Mutations in a minibinder designed against a Haloarcula PIN domain-containing protein

The target is a PIN domain-containing protein from Haloarcula, with the sequence: MTKYVVGSMGYLRYLVDSLPEEASTIFDRAEAGLDVLYAPDVVVGETLYEVAFGGEVAGVALQGNPNDVYRRTVTNGPIDVVALDEHAMAIYASLAEFYEAELHDGLIHAAHRTLDTEAVISNDSHLRQNGVELVWD

The starting minibinder, which serves as the first template, has the sequence: MTLERLRAVAEEALADRGVRPESIEAVEPASPRHVAAFEARRGRTRYRVYLRLGRESDGVAVLRVEIEELEGDEVVRRYAGLYTLPLP

Structure prediction before any mutation:
């Protein structure tokens, strides 16, 4: 049982079935209960906002509404939502200056540290630049 | 999970796009990850609908559905959504 943090692009690409092969395999394992996918609350909020107002991910139009997406990805799906608590904020405080203009990446990094996950499912170069192991091709 | 029930999910997904197909038939899946695939037609427009099984829990299966809208042999639009199917 391997643990991962899911970034916003990972979540969105899952919704449109456009994940890179390794990330897609991890989501398949999570759907079978073999791996754990943590989505920080900030990532969930951003994803649901894009479902409500965005429209396309990777050239694919999103269908559905935020309530259905939440139920089908969290309640009946592979994603465990985690709230960023005071401990996560303390870790973020030590990371913040490395994430100028990239608040969400800093919070994702803090979640990765707090939850002691194997890697983050994301394509974000700021996370990689700051030493976070990524799963993206 | 029967082909008839999976077709109903495909029809629901097309209906969400405002498509009431004149015909819909099962076709070979494009990937081993698909549990079913369908081709639908409305006028000159064809649609390919691919269904992929997500998580099964609490008496329901989540189906991950992709729709390709085709003009001739070219995919001109893609849509994706999540649907549910009650388990027996």
């Amino acid at each position: 049982m391997t643990k991962y943090v899911v970034g916003s692009m990972g979540y969105l690409r899952y919704l449109v079935d456009s994940l890179p092969e390794e990330a897609s395999t991890i989501f398949d394992r999570a759907e079978a209960g073999l791996d754990v996918l943590y989505a920080p609350d900030v990532v969930v909020g951003e994803t649901l906002y894009e479902v409500a107002f965005g429209g396309e991910v990777a050239g694919v139009a999103l269908q559905g509404n935020p309530n259905d997406v939440y139920r089908r990805t969290v309640t009946n799906g592979p994603i465990d939502v985690v709230a960023l608590d005071e401990h996560a904020m303390a870790i973020y405080a030590s990371l913040a200056e490395f994430y100028e203009a990239e608040l969400h990446d800093g919070l994702i990094h803090a979640a990765h540290r707090t939850l002691d996950t194997e890697a983050v499912i994301s394509n974000d170069s700021h996370l990689r630049q700051n030493g976070v192991e990524l799963v993206w091709d | 999970m029967t082909l008839e029930r999976l077709r109903a999910v495909a029809e629901e997904a097309l209906a969400d796009r405002g498509v009431r197909p004149e015909s819909i038939e099962a076709v070979e899946p494009a990937s081993p990850r698909h549990v079913a695939a369908f081709e639908a037609r409305r006028g000159r427009t064809r649609y390919r609908v691919y269904l992929r099984l997500g998580r099964e829990s609490d008496g329901v299966a989540v189906l991950r559905v992709e729709i390709e809208e085709l003009e001739g042999d070219e995919v001109v639009r893609r849509y994706a959504g999540l649907y549910t199917l009650p388990l027996p």

All structures and effects on binding described here are computational predictions, and none was measured in an experiment.

The first variant carries Thr84Asp, and predicted affinity rises. On the binder's fifth strand, Thr84 rests against target Arg72. Aspartate keeps that contact and adds salt bridges to target Arg71 and Arg72, while a hydrogen bond from binder Ser57 to target Asn76 is lost. Placing a negative charge beside these neighbouring arginines probably accounts for the gain. This variant becomes the template.

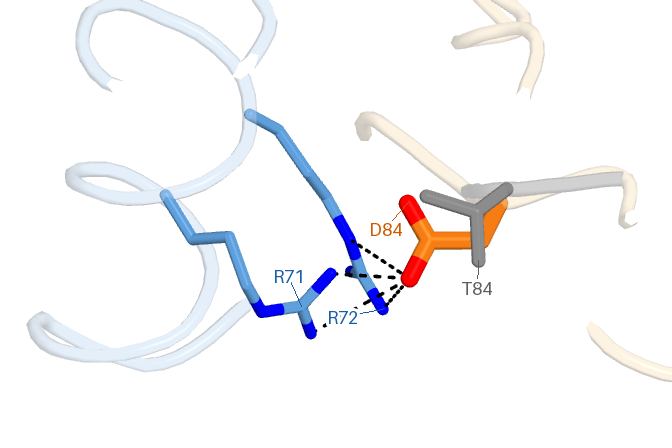
Thr84Asp beside target Arg71 and Arg72, with the old side chain in gray, the new one in orange and target residues in blue. The close-ups each come from a single predicted structure, whose polar contacts are dashed; a bond that most other predictions lack is treated as absent in the text.

With Arg55Phe/Arg64Lys/Arg78Lys/Tyr79Lys, predicted affinity falls sharply. In the template, Arg55 lies against target Glu31, Asn76 and Gly77, and Arg64 touches target Tyr14 while pairing with Asp17, Asp28 and Glu31. Binder Arg78 and Tyr79 line the target loop that runs from Val60 to Gln63. The variant cannot be placed reliably on the target and is set aside. Losing a positive charge and shortening another beside an acidic patch may contribute, but the mutations cannot be judged separately.

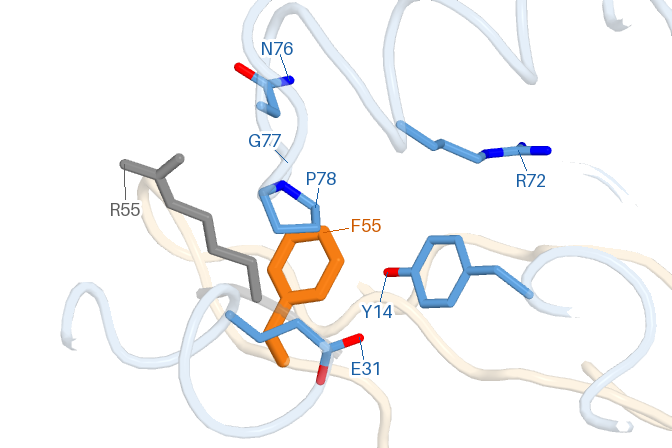
Arg55Phe with target Tyr14, Glu31, Arg72, Asn76, Gly77 and Pro78.

Leu82Asp is predicted to be very harmful. Leu82, on the fifth strand, leans on target Arg72 and hydrogen-bonds to it through the binder backbone. With aspartate, no dependable binding geometry emerges, and leucine is retained. An acid near an arginine is therefore not always favourable: this position may need a nonpolar side chain that fits against the hydrocarbon stem of Arg72.

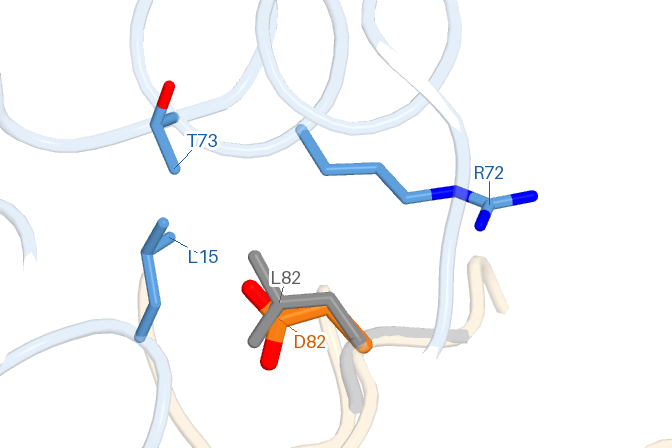
Leu82Asp, superposed on the template's pose, with target Leu15, Arg72 and Thr73.

Ser57Gln/Gly81Phe lowers predicted affinity greatly. Ser57, on the third strand, only grazes target Asn76, and Gly81, on the fifth, only grazes target Gln63. Both replacements are larger, and they could crowd the interface or disturb the binder's sheet. The modelled complex is too uncertain to show either effect, and the template stands.

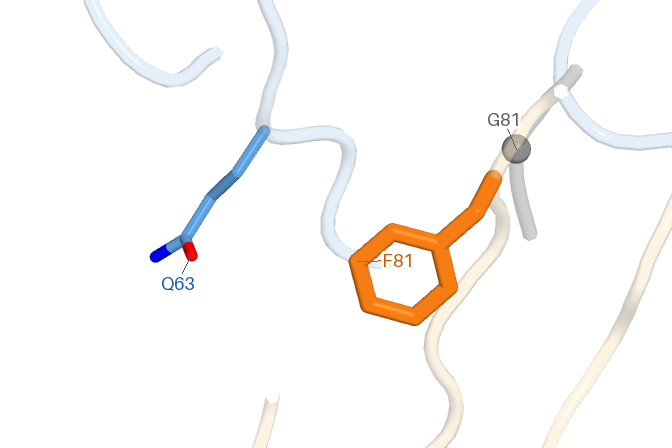
Gly81Phe beside target Gln63.

For Arg33Gln/Leu82Glu, the fall in predicted affinity is again large. Arg33 reaches from a binder loop to form salt bridges with target Glu21 and Asp28 and a hydrogen bond with Ser24. Glutamine removes its charge, while glutamate puts another acid in place of Leu82. The variant has no trustworthy pose and is rejected. The result echoes Leu82Asp, so it says little about position 33 alone.

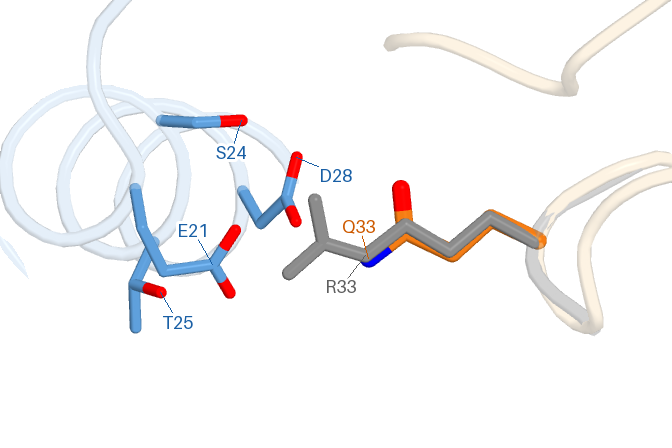
Arg33Gln, superposed on the template's pose, with target Glu21, Ser24, Thr25 and Asp28.

Tyr79Phe is predicted to be harmless, with no clear benefit. Either aromatic ring sits on the fifth strand against target Ala61 and Gln63, which suggests that the tyrosine hydroxyl contributes little. The template keeps tyrosine.

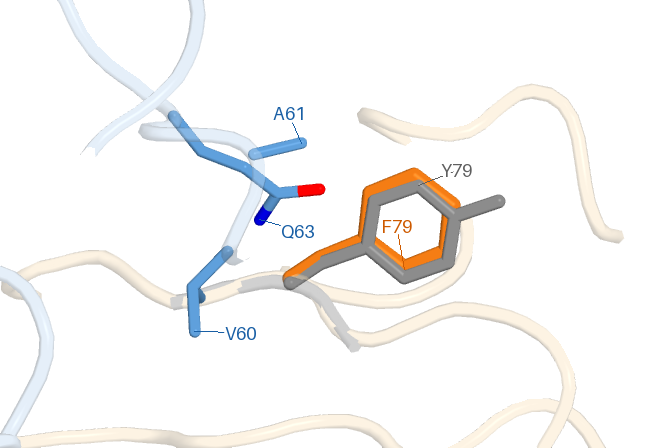
Tyr79Phe with target Val60, Ala61 and Gln63.

Under Leu53Glu/Glu66Ala/Ala80Gly/Asp84Leu, predicted affinity drops steeply. Binder Leu53 makes only glancing contact with target Glu31, and binder Glu66 lies near the like charge of target Asp17. Ala80 touches target Val16 and pairs its backbone with Ala61 and Gln63. Alanine at 66 should ease repulsion, but glycine may loosen the paired strand, leucine cannot keep the salt bridges of Asp84, and Glu53 brings a new acid near Glu31. No reliable complex is available to separate these effects, and the variant is discarded.

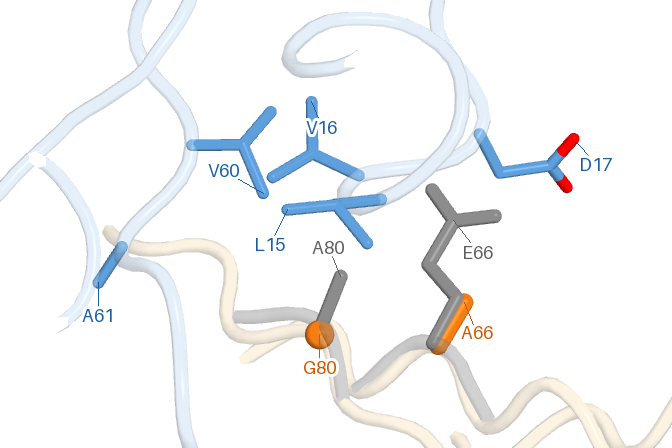
Ala80Gly and Glu66Ala, superposed on the template's pose, with target Leu15, Val16, Asp17, Val60 and Ala61.

Arg52Tyr/Asp84Val is also predicted to do severe harm. Arg52, on the third strand, forms salt bridges with target Asp17 and Asp28, as Asp84 does with target Arg71 and Arg72. Neither replacement is charged, so the binder plausibly loses electrostatic attraction at both sites. Its placement becomes uncertain, and neither mutation is kept.

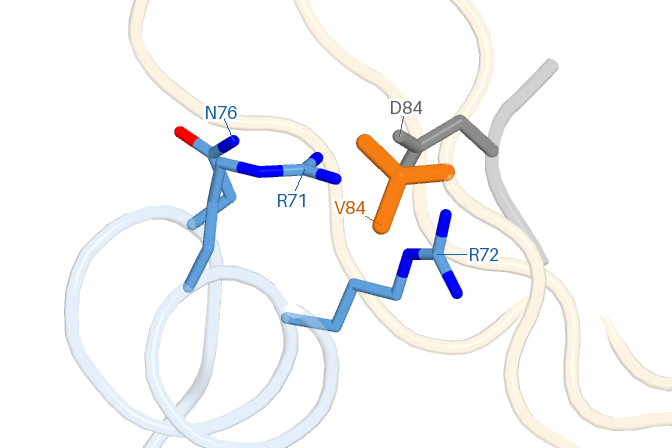
Asp84Val, superposed on the template's pose, with target Arg71, Arg72 and Asn76.

The combination Arg33Lys/His34Gln/Arg55Lys/Tyr79Phe raises predicted affinity. Lys33 keeps the salt bridge to target Asp28 but gives up the contacts with Glu21 and Ser24. Its loop neighbour at 34 has no persistent target contact as either residue. Lys55, like the arginine before it, lies against target Glu31, Asn76 and Gly77 and hydrogen-bonds to the Gly77 backbone. Phe79 preserves the ring contacts, and was neutral alone. These contacts do not explain the gain, although they show that lysine is accommodated at 33 and 55. The whole set enters the template.

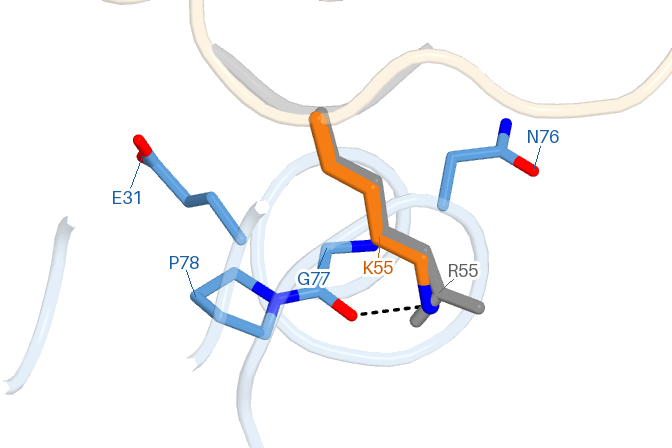
Arg55Lys with target Glu31, Asn76, Gly77 and Pro78.

Arg7Glu leaves predicted affinity essentially unchanged. The position is on the binder's first helix, where neither side chain makes lasting contact with the target, which probably explains why reversing the charge matters so little. The mutation is not carried forward.

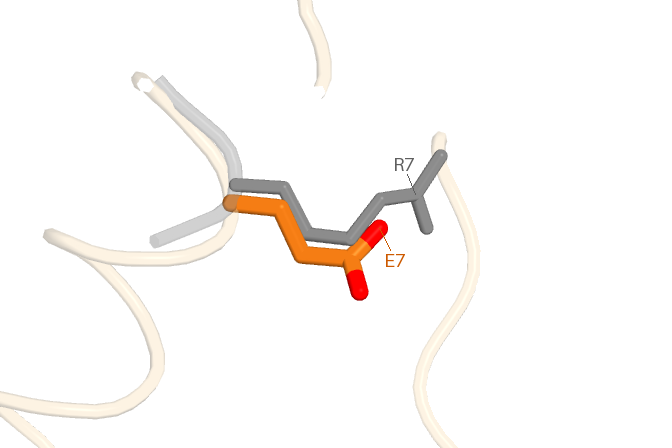
Arg7Glu, with no target residue near enough to be drawn.

Predicted affinity falls heavily with Lys33Leu/Ile67Lys/Leu82Glu/Asp84Glu. Leucine at 33 cannot pair with target Asp28, and lysine puts a charge on the fourth strand where Ile67 just brushes target Gln63. Glu84 keeps its charge but lengthens the side chain facing target Arg71 and Arg72. The variant yields no convincing pose and is dropped. Since it again places an acid at 82, the other mutations may or may not be tolerable.

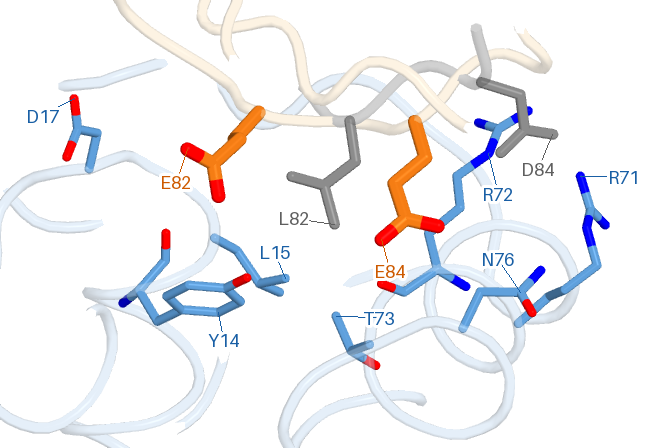
Leu82Glu and Asp84Glu, superposed on the template's pose, with target Tyr14, Leu15, Asp17, Arg71, Arg72, Thr73 and Asn76.

Val62Ile/Phe79Glu/Ala80Arg/Leu82Met is predicted to be strongly harmful. Binder Val62 and Leu82 both rest on target Arg72, and their replacements are fairly conservative. The other changes are drastic: an acid replaces the ring lying on target Ala61 and Gln63, and a long charged side chain replaces the methyl group against target Val16. These could disrupt the backbone pairing, but the binding geometry is too poorly defined to tell. The template is unchanged.

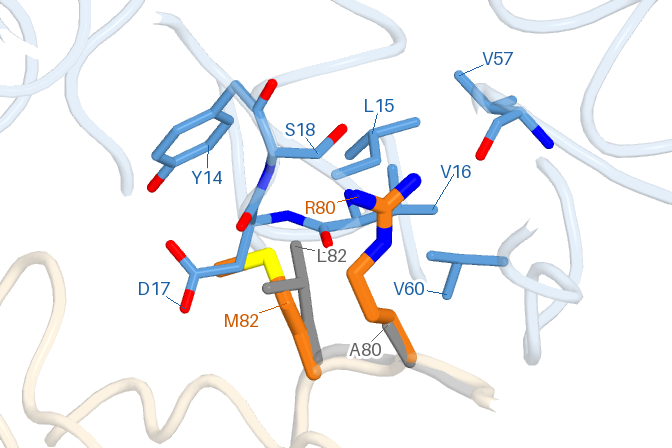
Ala80Arg and Leu82Met, superposed on the template's pose, with target Tyr14, Leu15, Val16, Asp17, Ser18, Val57 and Val60.

Ala13Glu/Leu82Phe brings a large fall in predicted affinity. Ala13, on the first helix, lies at the edge of contact with target Gln63, and glutamate adds both bulk and charge there. Phenylalanine keeps position 82 nonpolar but is wider and more rigid than leucine. The variant lacks a reliable pose and is not adopted. Shape may matter at 82 as well as polarity, though Glu13 could equally be responsible.

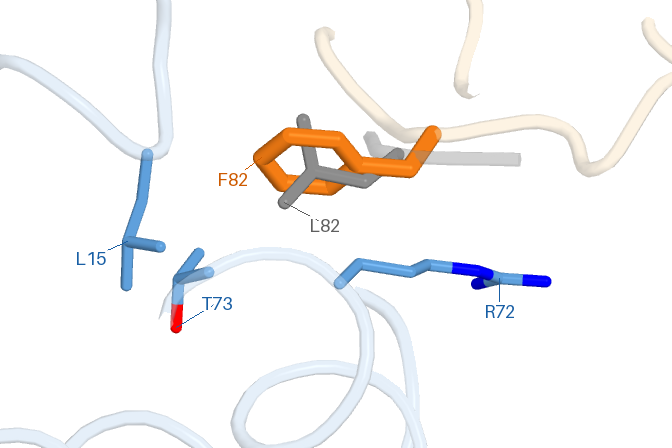
Leu82Phe with target Leu15, Arg72 and Thr73.

The single mutation Lys55Tyr is predicted to be highly harmful. Tyrosine still touches target Glu31 and Gly77, reaches Pro78, and exchanges the hydrogen bond to the Gly77 backbone for bonds to the backbones of Arg72 and Asn76. Elsewhere, binder Ala13 gains a backbone hydrogen bond to target Gln63, and binder Arg64 gains contacts with target Tyr14 and Asp17. However, binder Lys33 and Arg52 both lose their salt bridges to target Asp28, and binder Arg17 loses its hydrogen bond to Gln63. The ring seems to shift the interface while removing a positive charge near Glu31, at a cost the new contacts do not repay. Lysine stays.

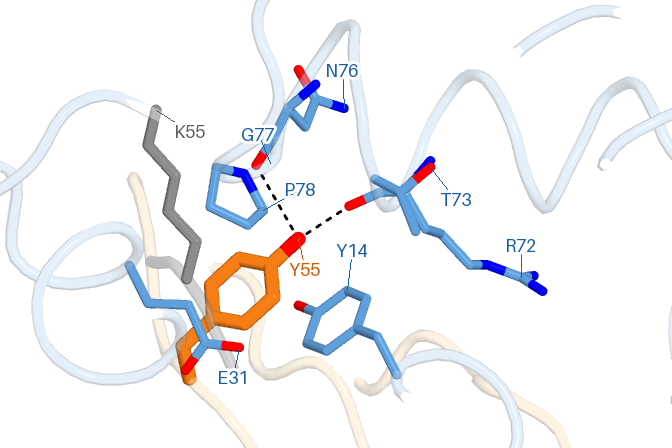
Lys55Tyr with target Tyr14, Glu31, Arg72, Thr73, Asn76, Gly77 and Pro78.

With Leu53Ala/Glu66Val, predicted affinity holds about steady. Position 53 remains in marginal contact with target Glu31. On the fourth strand, valine rests against target Asp17, where glutamate presented a like charge. Around target Asn76, binder Ser57 regains its hydrogen bond while binder Lys55 and Val60 lose contact. Any relief of repulsion may be offset by this rearrangement or by the smaller residue at 53. The pair is not retained.

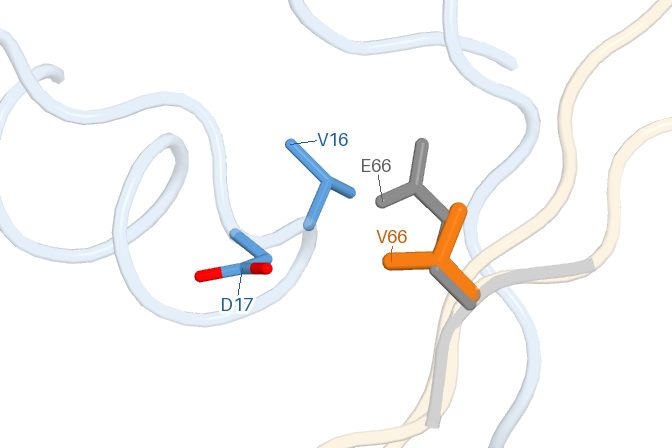
Glu66Val, from the Leu53Ala/Glu66Val variant, with target Val16 and Asp17.

Arg5Glu/Glu66Val is predicted to be helpful. Val66 again replaces a repulsive approach to target Asp17 with a packing contact, this time with Leu53 intact. Position 5, on the first helix, has no sustained target contact before or after. Relief of repulsion is the more visible explanation, but Glu66Val is never tested alone and gave no net gain with Leu53Ala, so Glu5 may contribute indirectly. Both mutations join the template.

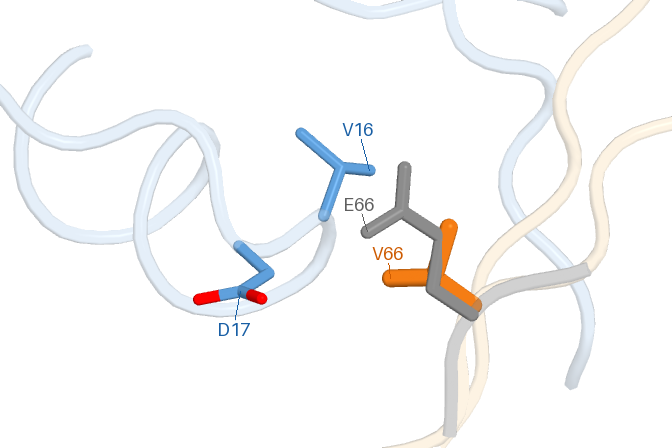
Glu66Val, from the Arg5Glu/Glu66Val variant, with target Val16 and Asp17.

For Asp16Asn/Ser57Arg/Arg78Ala/Tyr83His, predicted affinity falls a long way. Binder Asn16 loses the faint contact that aspartate had with target Gln63, and His83 gives up the tyrosine's hydrogen bond to that residue, only skimming target Arg72. Arg57 hydrogen-bonds to the backbone of target Thr75. Ala78 still touches target Val60 and pairs with the Ala61 backbone. Binder Lys33 and Arg64 gain hydrogen bonds to target Ser24 and the Tyr14 backbone respectively, but Arg64 loses its salt bridge to Asp28. The losses at Gln63 and Asp28 may explain the fall, though no single mutation can be blamed. The variant is rejected.

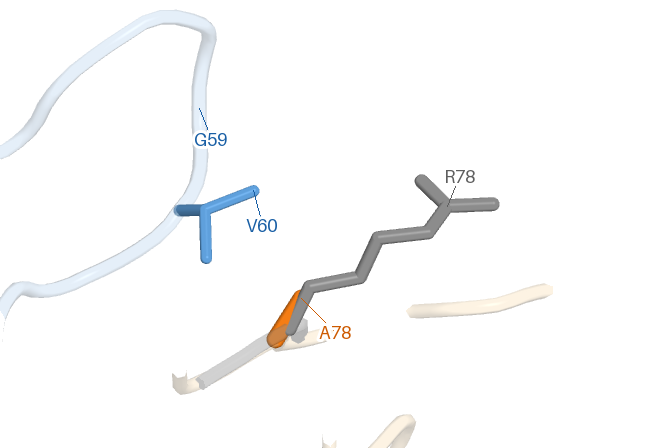
Arg78Ala with target Gly59 and Val60.

The best design overall carries Arg5Glu/Arg33Lys/His34Gln/Arg55Lys/Glu66Val/Tyr79Phe/Thr84Asp. Its predicted affinity is far above that of the starting minibinder, and its interface is modelled with confidence.

Its sequence is: MTLEELRAVAEEALADRGVRPESIEAVEPASPKQVAAFEARRGRTRYRVYLRLGKESDGVAVLRVVIEELEGDEVVRRFAGLYDLPLP

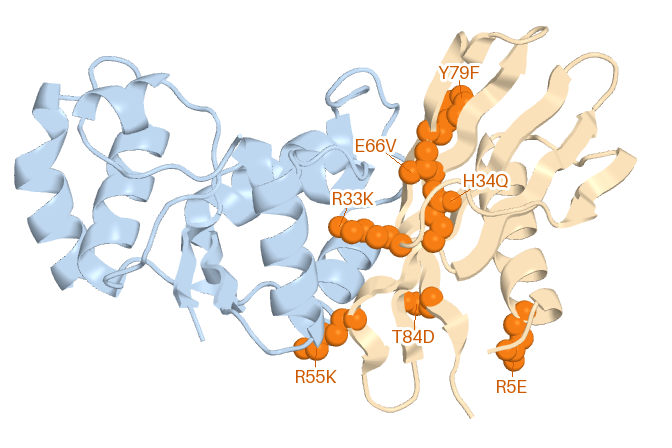
The final complex, with the target in pale blue, the binder in pale orange and side chains that differ from the start as orange spheres.

Against this target, the predictions favour a binder that matches each charged patch in turn. Target Asp17, Asp28 and Glu31 are met by long basic side chains, with arginine at binder positions 52 and 64 and either lysine or arginine at 33 and 55. Valine at 66 avoids setting an acid beside Asp17. Target Arg71 and Arg72 are best met by aspartate at 84, the only gain traced to a single mutation, with binder Val62 and Leu82 providing nonpolar contact to Arg72.

The predictions also favour preserving the fifth strand, which pairs with the backbone of target Ala61 and Gln63 through binder positions 78 and 80. The best design has an aromatic ring at 79, a small alanine at 80 against target Val16, and Tyr83 and Arg17 hydrogen-bonding to target Gln63. The clearest things to avoid are aspartate at 82 and tyrosine at 55, each predicted to be very harmful alone. Evidence from combined mutations also argues, less firmly, against other replacements of Leu82, against enlarging Ala80 or Gly81, and against removing the charges at 33, 52 and 84.